# Editing a nanobody against a peptidyl-prolyl isomerase

The target is a eukaryotic peptidyl-prolyl cis-trans isomerase.

Target sequence: MSVTLHTTRGDIKLEIFCESVPKTAENFLALCASDYYNGSPFHRMIPGFMVQTGSPASDPKSKTSASIYDTPNQLFEDEIRPALRHNARGIVSMANKGAHSNGSQFFITFAPAPHLDGKNTVFGKVLEGTEVLDELEKLEVDKKSRPKERVEIKDVTMHANPLAE

Starting nanobody, numbered sequentially along the chain: QVQLVESGGGLVQAGGSLRLSCAASGSDGIILSMGWYRQAPGKQRELVAVIAIDGKTEYADSVEGRSTISSDNAKNTVYLQLSSLKPEDTAVYYCNARVLRYSNLLDEDDYWGQGTQVTVSS

Predicted structure:
């Protein structure tokens, strides 16, 4: 399955690994379908590492990370797969605050990050929009690595066929 | 888990110069910025200078034109050169690092050194 993130800097098309990481994929796709990510900023950008997003627009501090699941704090377990690694630019992975603390926040790698393997759930990859990643990596940031200009996910298009046009 | 070690403080005559150093160790993450703060007796801790991961710098007005912050990324070390020192610059100088730990991508942490005394005599 694939989705397109329509950002203020252009479109990024993602493949979502529904069969390998079904709980993570269900959460992500349900959040997309419910418009949860609409207006979500790219609130941290670190050149040579990653760009992070997925806190709801309703939280101006970008601290919220909550899943669809009815669990304490709305966090859920990791789905670590040895074949799914942070081994390239454009890997999509869950942000967390330790083991089994997945919510809504995720990041896209700018470079291999093997130190995250076994710790963060990889659940997708960029199919199209590498030029948008290049634009995000050039953003001016403050001393907390927050982009000074607001750049956000405007909305999400979900594609039923992974090869869909 | 990040440790910051300051050095280079001491007693100096008014009009003199000092170079402060701060070395960071023990990081399991990315240092987003490093900087220097100072606290005189009975006053609040205030910014002196900061350098971000992209090399951009910010200086307090009180040291503008007489200070330079720089980094040696290979050593995880930041330097503050202070010149034209005044008795008003007398304070404990603290190194700060803002760190994004790989084990917690949802927040940043501030780490502080023990401080180094700078005393400027008239």

Every structure here, and every verdict that binding rose, fell or held steady, was computed rather than measured.

## 1. Y102H + S103E

In the binder's CDR3, Tyr102 lay against the target's Phe49, His115 and Leu116, while Ser103 made a backbone hydrogen bond to target Gly98. Computed binding fell sharply from that of the parent, here the starting design. No reliable pose emerged. Histidine is smaller and more polar than tyrosine and may have suited this largely hydrophobic patch poorly, though the added glutamate could also have contributed.

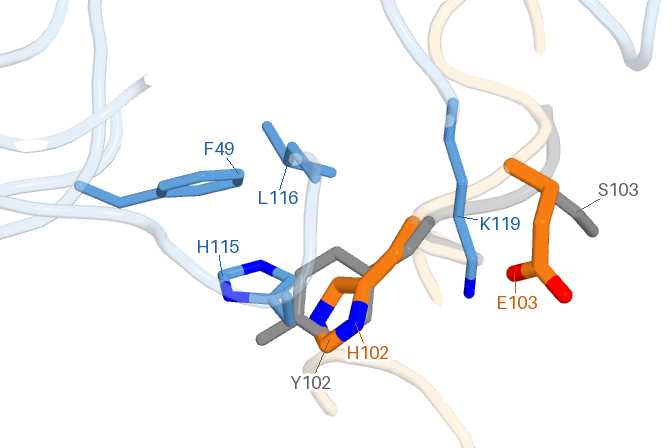
Y102H + S103E near target Phe49, His115, Leu116 and Lys119, with old side chains gray, new ones orange and target residues blue. Throughout, dashed lines are the polar contacts of just the one model drawn; some don't hold up in repeat predictions, and the text doesn't count them.

## 2. D28I + I30V + N104D

In CDR1, Asp28 had no lasting contact and Ile30 touched target Ile46; in CDR3, Asn104 rested on target Lys97. The candidate was predicted to bind far worse. Its placement was uncertain, and the modest contacts of the old residues did not explain so large a loss.

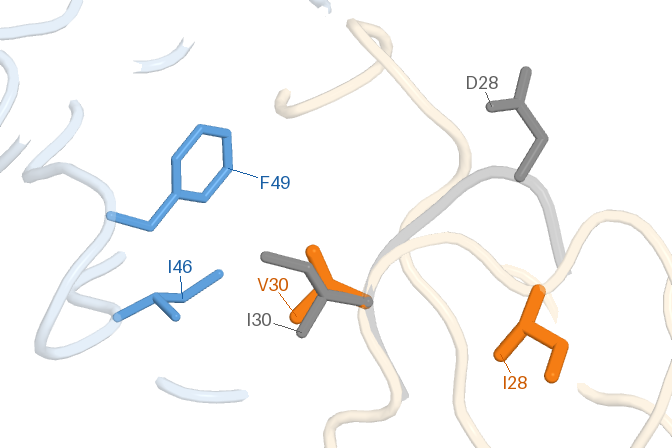
I30V + D28I near target Ile46 and Phe49, with the candidate laid onto the parent's pose.

## 3. S33N + L100N + L106F

Ser33 in CDR1 grazed target Lys143. In CDR3, Leu100 leaned on target Arg44, and Leu106 nestled among target Ser65, Ala95, Asn96, Lys97 and Gln105. Computed binding went down steeply, leaving no dependable pose. Phenylalanine may have been too bulky for Leu106's niche, or asparagine too polar to replace Leu100, but the edits could not be separated.

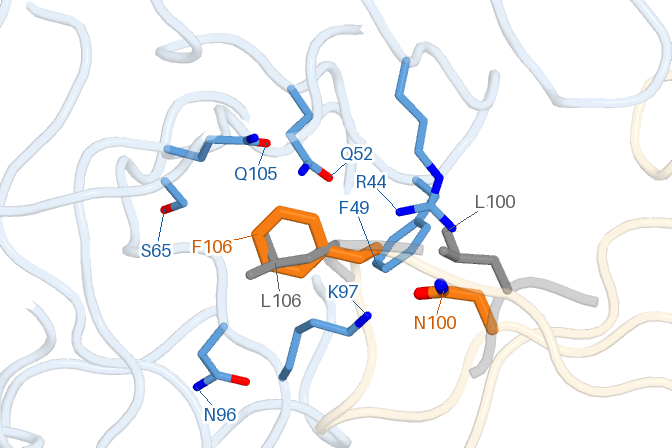
L106F + L100N with target Arg44, Phe49, Gln52, Ser65, Asn96, Lys97 and Gln105.

## 4. Y102N + S103Y

These edits replaced the ring lying on target Phe49, His115 and Leu116 and the serine bonded to target Gly98. Predicted binding was much worse, and the complex could not be modelled with confidence. Because the Gly98 bond used only backbone atoms, losing the large hydrophobic surface of Tyr102 seemed the likelier cause.

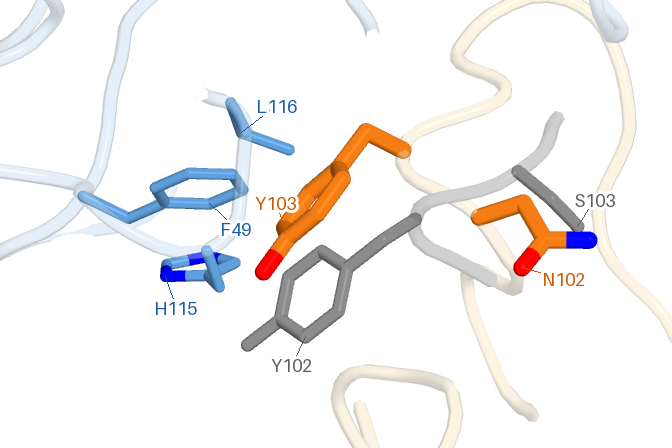
Y102N + S103Y near target Phe49, His115 and Leu116, with the candidate superimposed on the parent's pose.

## 5. I30V + E108D

Ile30 touched target Ile46, and Glu108 in CDR3 formed a salt bridge with target Arg44. Computed binding went up, and this candidate became the parent. Val30 met both Ile46 and Phe49 of the target, while Asp108 kept the bridge. Each edit removed a carbon without changing the residue's character, perhaps allowing a snugger fit. The I30V edit shared with candidate 2 was evidently tolerable in this combination.

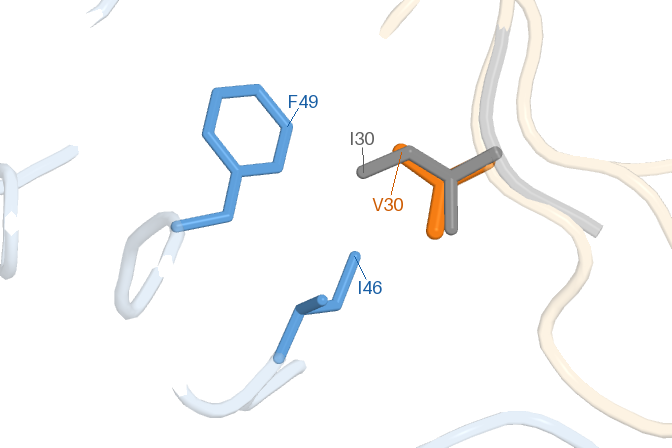
I30V beside target Ile46 and Phe49.

## 6. K56G + R101F + N104D

Lys56 in CDR2 lay against target Glu140. In CDR3, Arg101 had no persistent partner, and Asn104 touched target Lys97. This combination was predicted to bind far worse than the parent and gave no trustworthy pose. The old contacts offered no clear explanation, and no single edit could be blamed.

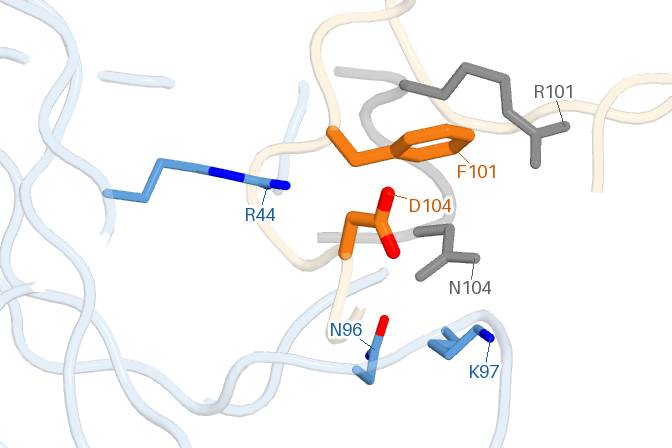
N104D + R101F with target Arg44, Asn96 and Lys97.

## 7. Y102F + D108E

Tyr102 covered target Phe49, His115 and Leu116, and Asp108 paired with target Arg44. Computed binding went down. Phe102 retained the same neighbours and Glu108 the salt bridge, but a hydrogen bond from the binder's framework residue Tyr37 to target Lys143 disappeared. An aromatic ring thus seemed enough to occupy the patch. The loss could have come from the missing hydroxyl or from restoring the longer acid.

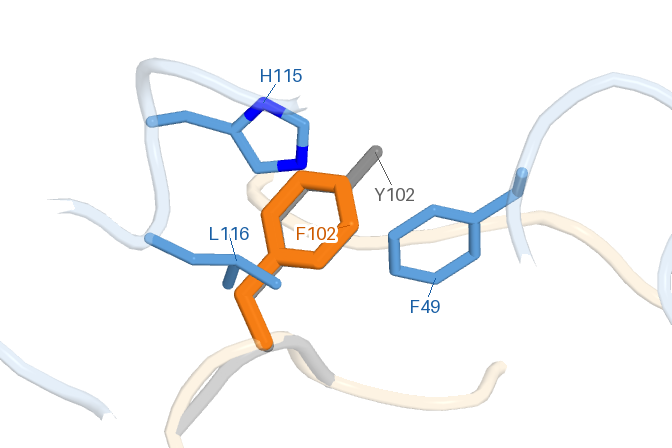
Y102F against target Phe49, His115 and Leu116.

## 8. R98E + Y102H

Arg98 in CDR3 pressed against target Lys144, bringing like charges together, and Tyr102 sat on the target's Phe49 patch. The prediction was for much weaker binding, with no well-defined pose. Glutamate should in principle have relieved the repulsion, so suspicion fell on His102, which also appeared in candidate 1.

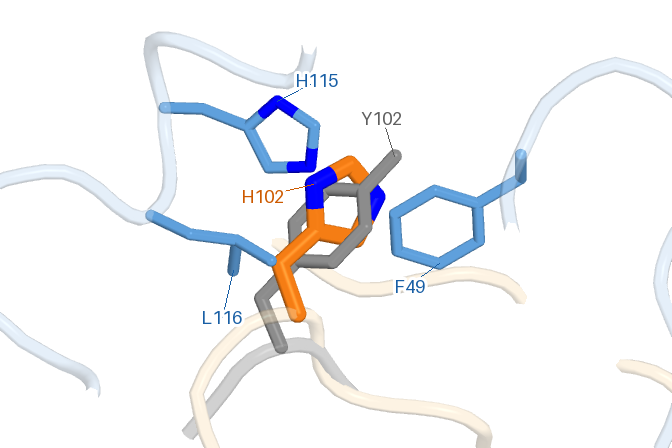
Y102H near target Phe49, His115 and Leu116.

## 9. R98I + R101F + N104D

Arg98 crowded target Lys144, Arg101 had no stable contact, and Asn104 lay on target Lys97. The candidate was predicted to bind better and took over as parent.

Ile98 rested on target Lys143 and Lys144, and the binder's Asp108 gained a salt bridge to Lys144. Asp104 stayed on Lys97, while Phe101 found no regular partner. Removing a positive charge beside the lysines plausibly helped, since isoleucine can pack along their carbon chains without repelling their tips. The other two edits had also been in candidate 6, so their effect could not be judged apart from their context.

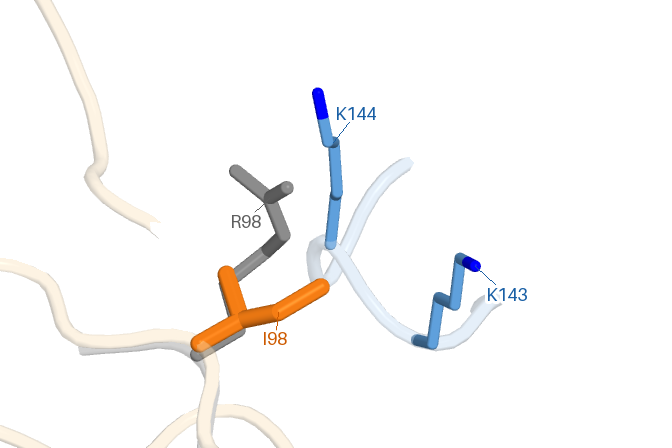
R98I beside target Lys143 and Lys144.

## 10. V50D + D104Y

Val50 in CDR2 only brushed target Lys143, and Asp104 touched target Lys97. Computed binding dropped heavily, and the binder could not be placed reliably. Tyrosine may have been too large at position 104, or an acid at position 50 may have disturbed the nanobody's own packing.

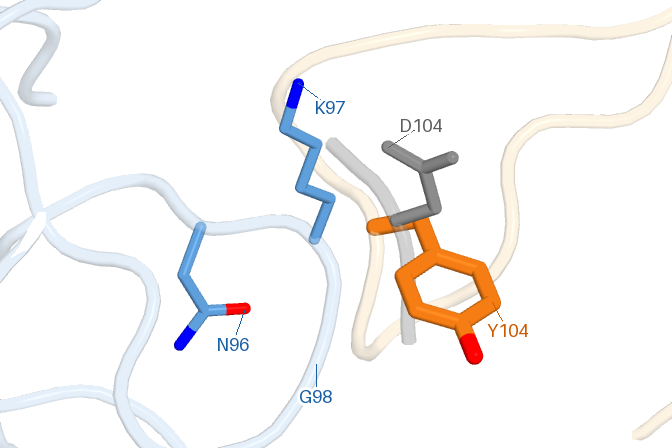
D104Y near target Asn96, Lys97 and Gly98.

## 11. D54M + Y102Q + L106Q

Asp54 in CDR2 touched target Val141, Tyr102 covered the target's Phe49 patch, and Leu106 filled the niche between target Ser65 and Gln105. Predicted binding was far worse.

Met54 met target Pro47 instead. Gln102 merely skimmed target Asn96, His115 and Lys119, and Gln106 kept only Lys97 and Gln105. The binder's Val30, Leu32 and Lys56 also lost contact with target Phe49, Ser145 and Glu140, respectively. Polar replacements for the two hydrophobic anchors probably loosened the whole interface.

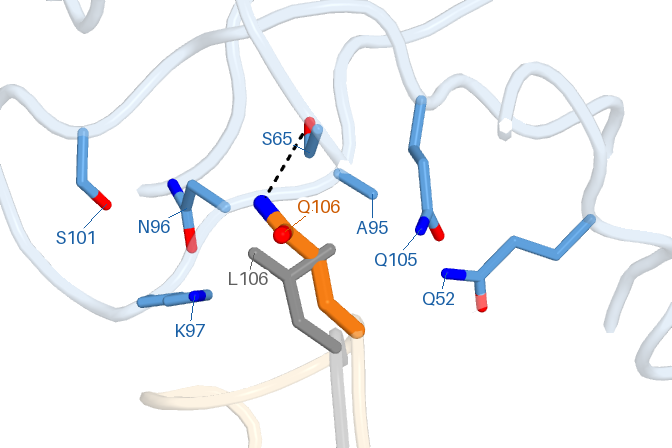
L106Q among target Gln52, Ser65, Ala95, Asn96, Lys97, Ser101 and Gln105.

## 12. L105E + L106E

Leu105 in CDR3 packed against target Ala95 and Phe107, with its backbone hydrogen-bonded to target Arg44, Gln52 and Asn96. Leu106 occupied the adjacent niche. Computed binding plunged, and no credible pose remained. Burying charged groups in place of leucines would mean stripping away their water, a cost that nearby basic residues apparently could not repay.

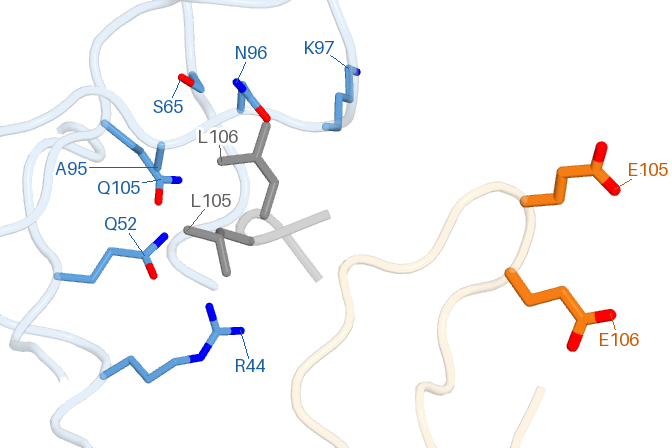
L106E + L105E laid onto the parent's pose, with target Arg44, Gln52, Ser65, Ala95, Asn96, Lys97 and Gln105.

## 13. S103F + D107S

Ser103 bonded to target Gly98 through its backbone. Asp107 in CDR3 made a backbone hydrogen bond to target Arg44 and a salt bridge to target Lys63. Computed binding was essentially unchanged, and the parent was retained. Both backbone bonds survived, while the salt bridge was lost. These positions seemed to work mainly through their main chain, although the edits might have offset each other.

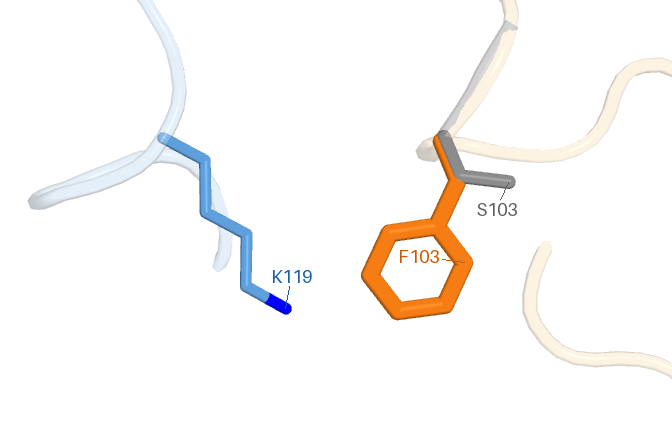
S103F near target Lys119.

## 14. Y102M + D104Q + L105I

Tyr102 lay on the target's Phe49 patch, Asp104 on target Lys97, and Leu105 on target Ala95 and Phe107. The candidate was predicted to bind much worse and had no convincing pose. Both anchors had stayed hydrophobic, so shape may have mattered: methionine lacks a flat ring, and isoleucine branches closer to the backbone than leucine. Gln104 could also have played a part.

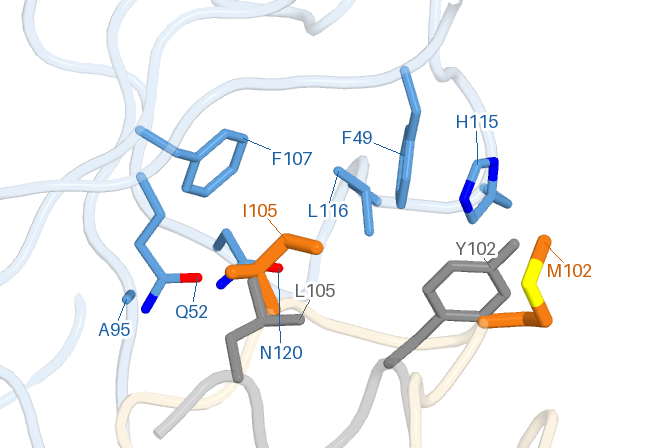
L105I + Y102M with target Phe49, Gln52, Ala95, Phe107, His115, Leu116 and Asn120.

## 15. V99I + D104N + L106D

In CDR3, Val99 had no consistent contact, Asp104 touched target Lys97, and Leu106 sat in its niche beside target Ala95. Computed binding went far down. Ile99 remained without a partner, Asn104 made a backbone hydrogen bond to target Arg44, and Asp106 only grazed that arginine. The binder's Leu105 lost target Ala95, and Lys56 lost target Glu140. Since earlier parents had carried Asn104, the short, charged Asp106 was the likeliest reason the loop came unseated.

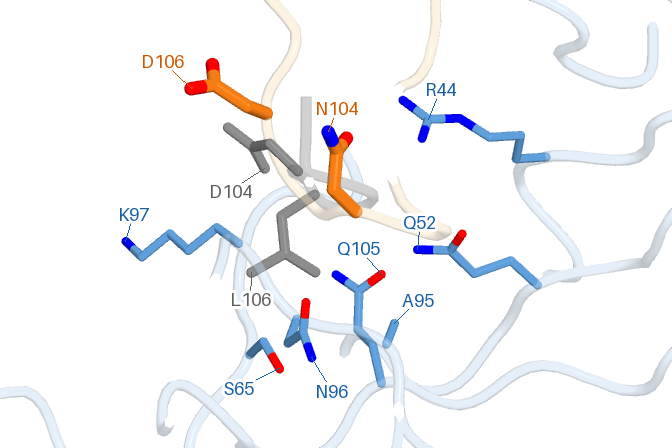
L106D + D104N with target Arg44, Gln52, Ser65, Ala95, Asn96, Lys97 and Gln105.

## 16. K56G + D109Y

Lys56 lay against target Glu140, while Asp109 in CDR3 had no steady partner. Computed binding rose, making this candidate the new parent. Neither Gly56 nor Tyr109 touched the target consistently, so direct contacts did not explain the gain. The Glu140 contact appeared dispensable here, and all the edits of candidate 6 were now present in a design predicted to bind better.

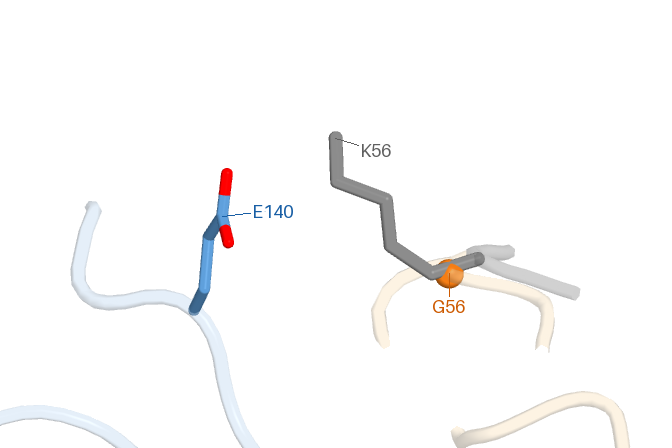
K56G near target Glu140.

## 17. S33N + D54Q

Ser33 and Asp54 touched target Lys143 and Val141, respectively, each hydrogen-bonding to its partner's backbone. Predicted binding fell a long way. Asn33 preserved its contacts, but Gln54 lost Val141 and met target Pro47, as Met54 had. A longer side chain at position 54 probably could not hold the same geometry, although Asn33 was not tested alone.

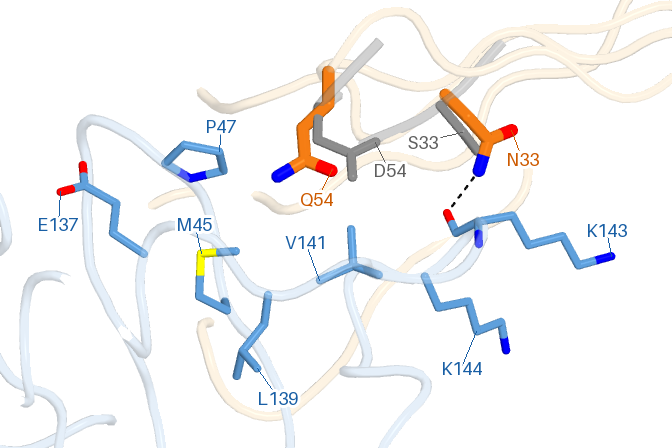
D54Q + S33N with target Met45, Pro47, Glu137, Leu139, Val141, Lys143 and Lys144.

## The resulting design

Candidate 16 was the best overall, carrying I30V + K56G + R98I + R101F + N104D + E108D + D109Y. It was predicted to bind far better than the start, with a confidently modelled interface.

Final sequence: QVQLVESGGGLVQAGGSLRLSCAASGSDGVILSMGWYRQAPGKQRELVAVIAIDGGTEYADSVEGRSTISSDNAKNTVYLQLSSLKPEDTAVYYCNAIVLFYSDLLDDYDYWGQGTQVTVSS

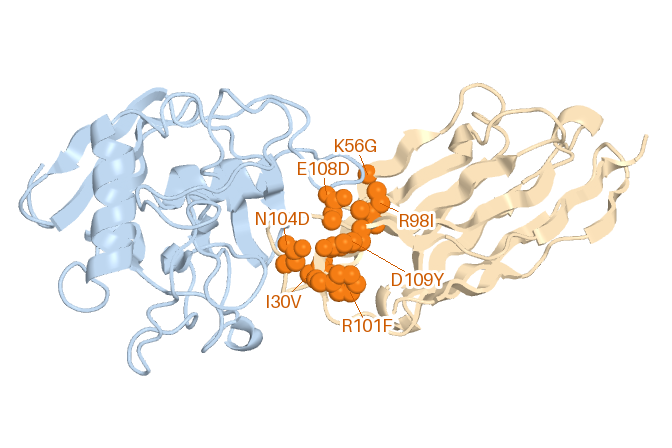
The whole final complex, with the target pale blue, the binder pale orange and side chains that differ from the start shown as orange spheres.

## What the predictions favored

The predictions favored three CDR3 anchors: Tyr102 on target Phe49, His115 and Leu116; Leu105 on target Ala95 and Phe107; and Leu106 in the niche beside target Asn96 and Lys97. Backbone hydrogen bonds from binder positions 103, 105 and 107 supported them, with some side-chain freedom at 103 and 107. Leu100 packed against target Arg44, and Asp104 against target Lys97.

Near target Lys143 and Lys144, the preferred designs had an uncharged, hydrophobic Ile98 and a short acid, Asp108, bridging target Arg44 and Lys144. Binder Val30 and Leu32 covered target Phe49 and Ile46, while Ser33, Tyr37 and Asp54 hydrogen-bonded to the target's Val141–Lys143 loop.

The predictions argued against polar, charged or differently shaped replacements for the anchors, a positive charge at position 98, and longer side chains at 54. Because every candidate combined edits, these preferences remained inferences, and the same edit could fare differently on another parent.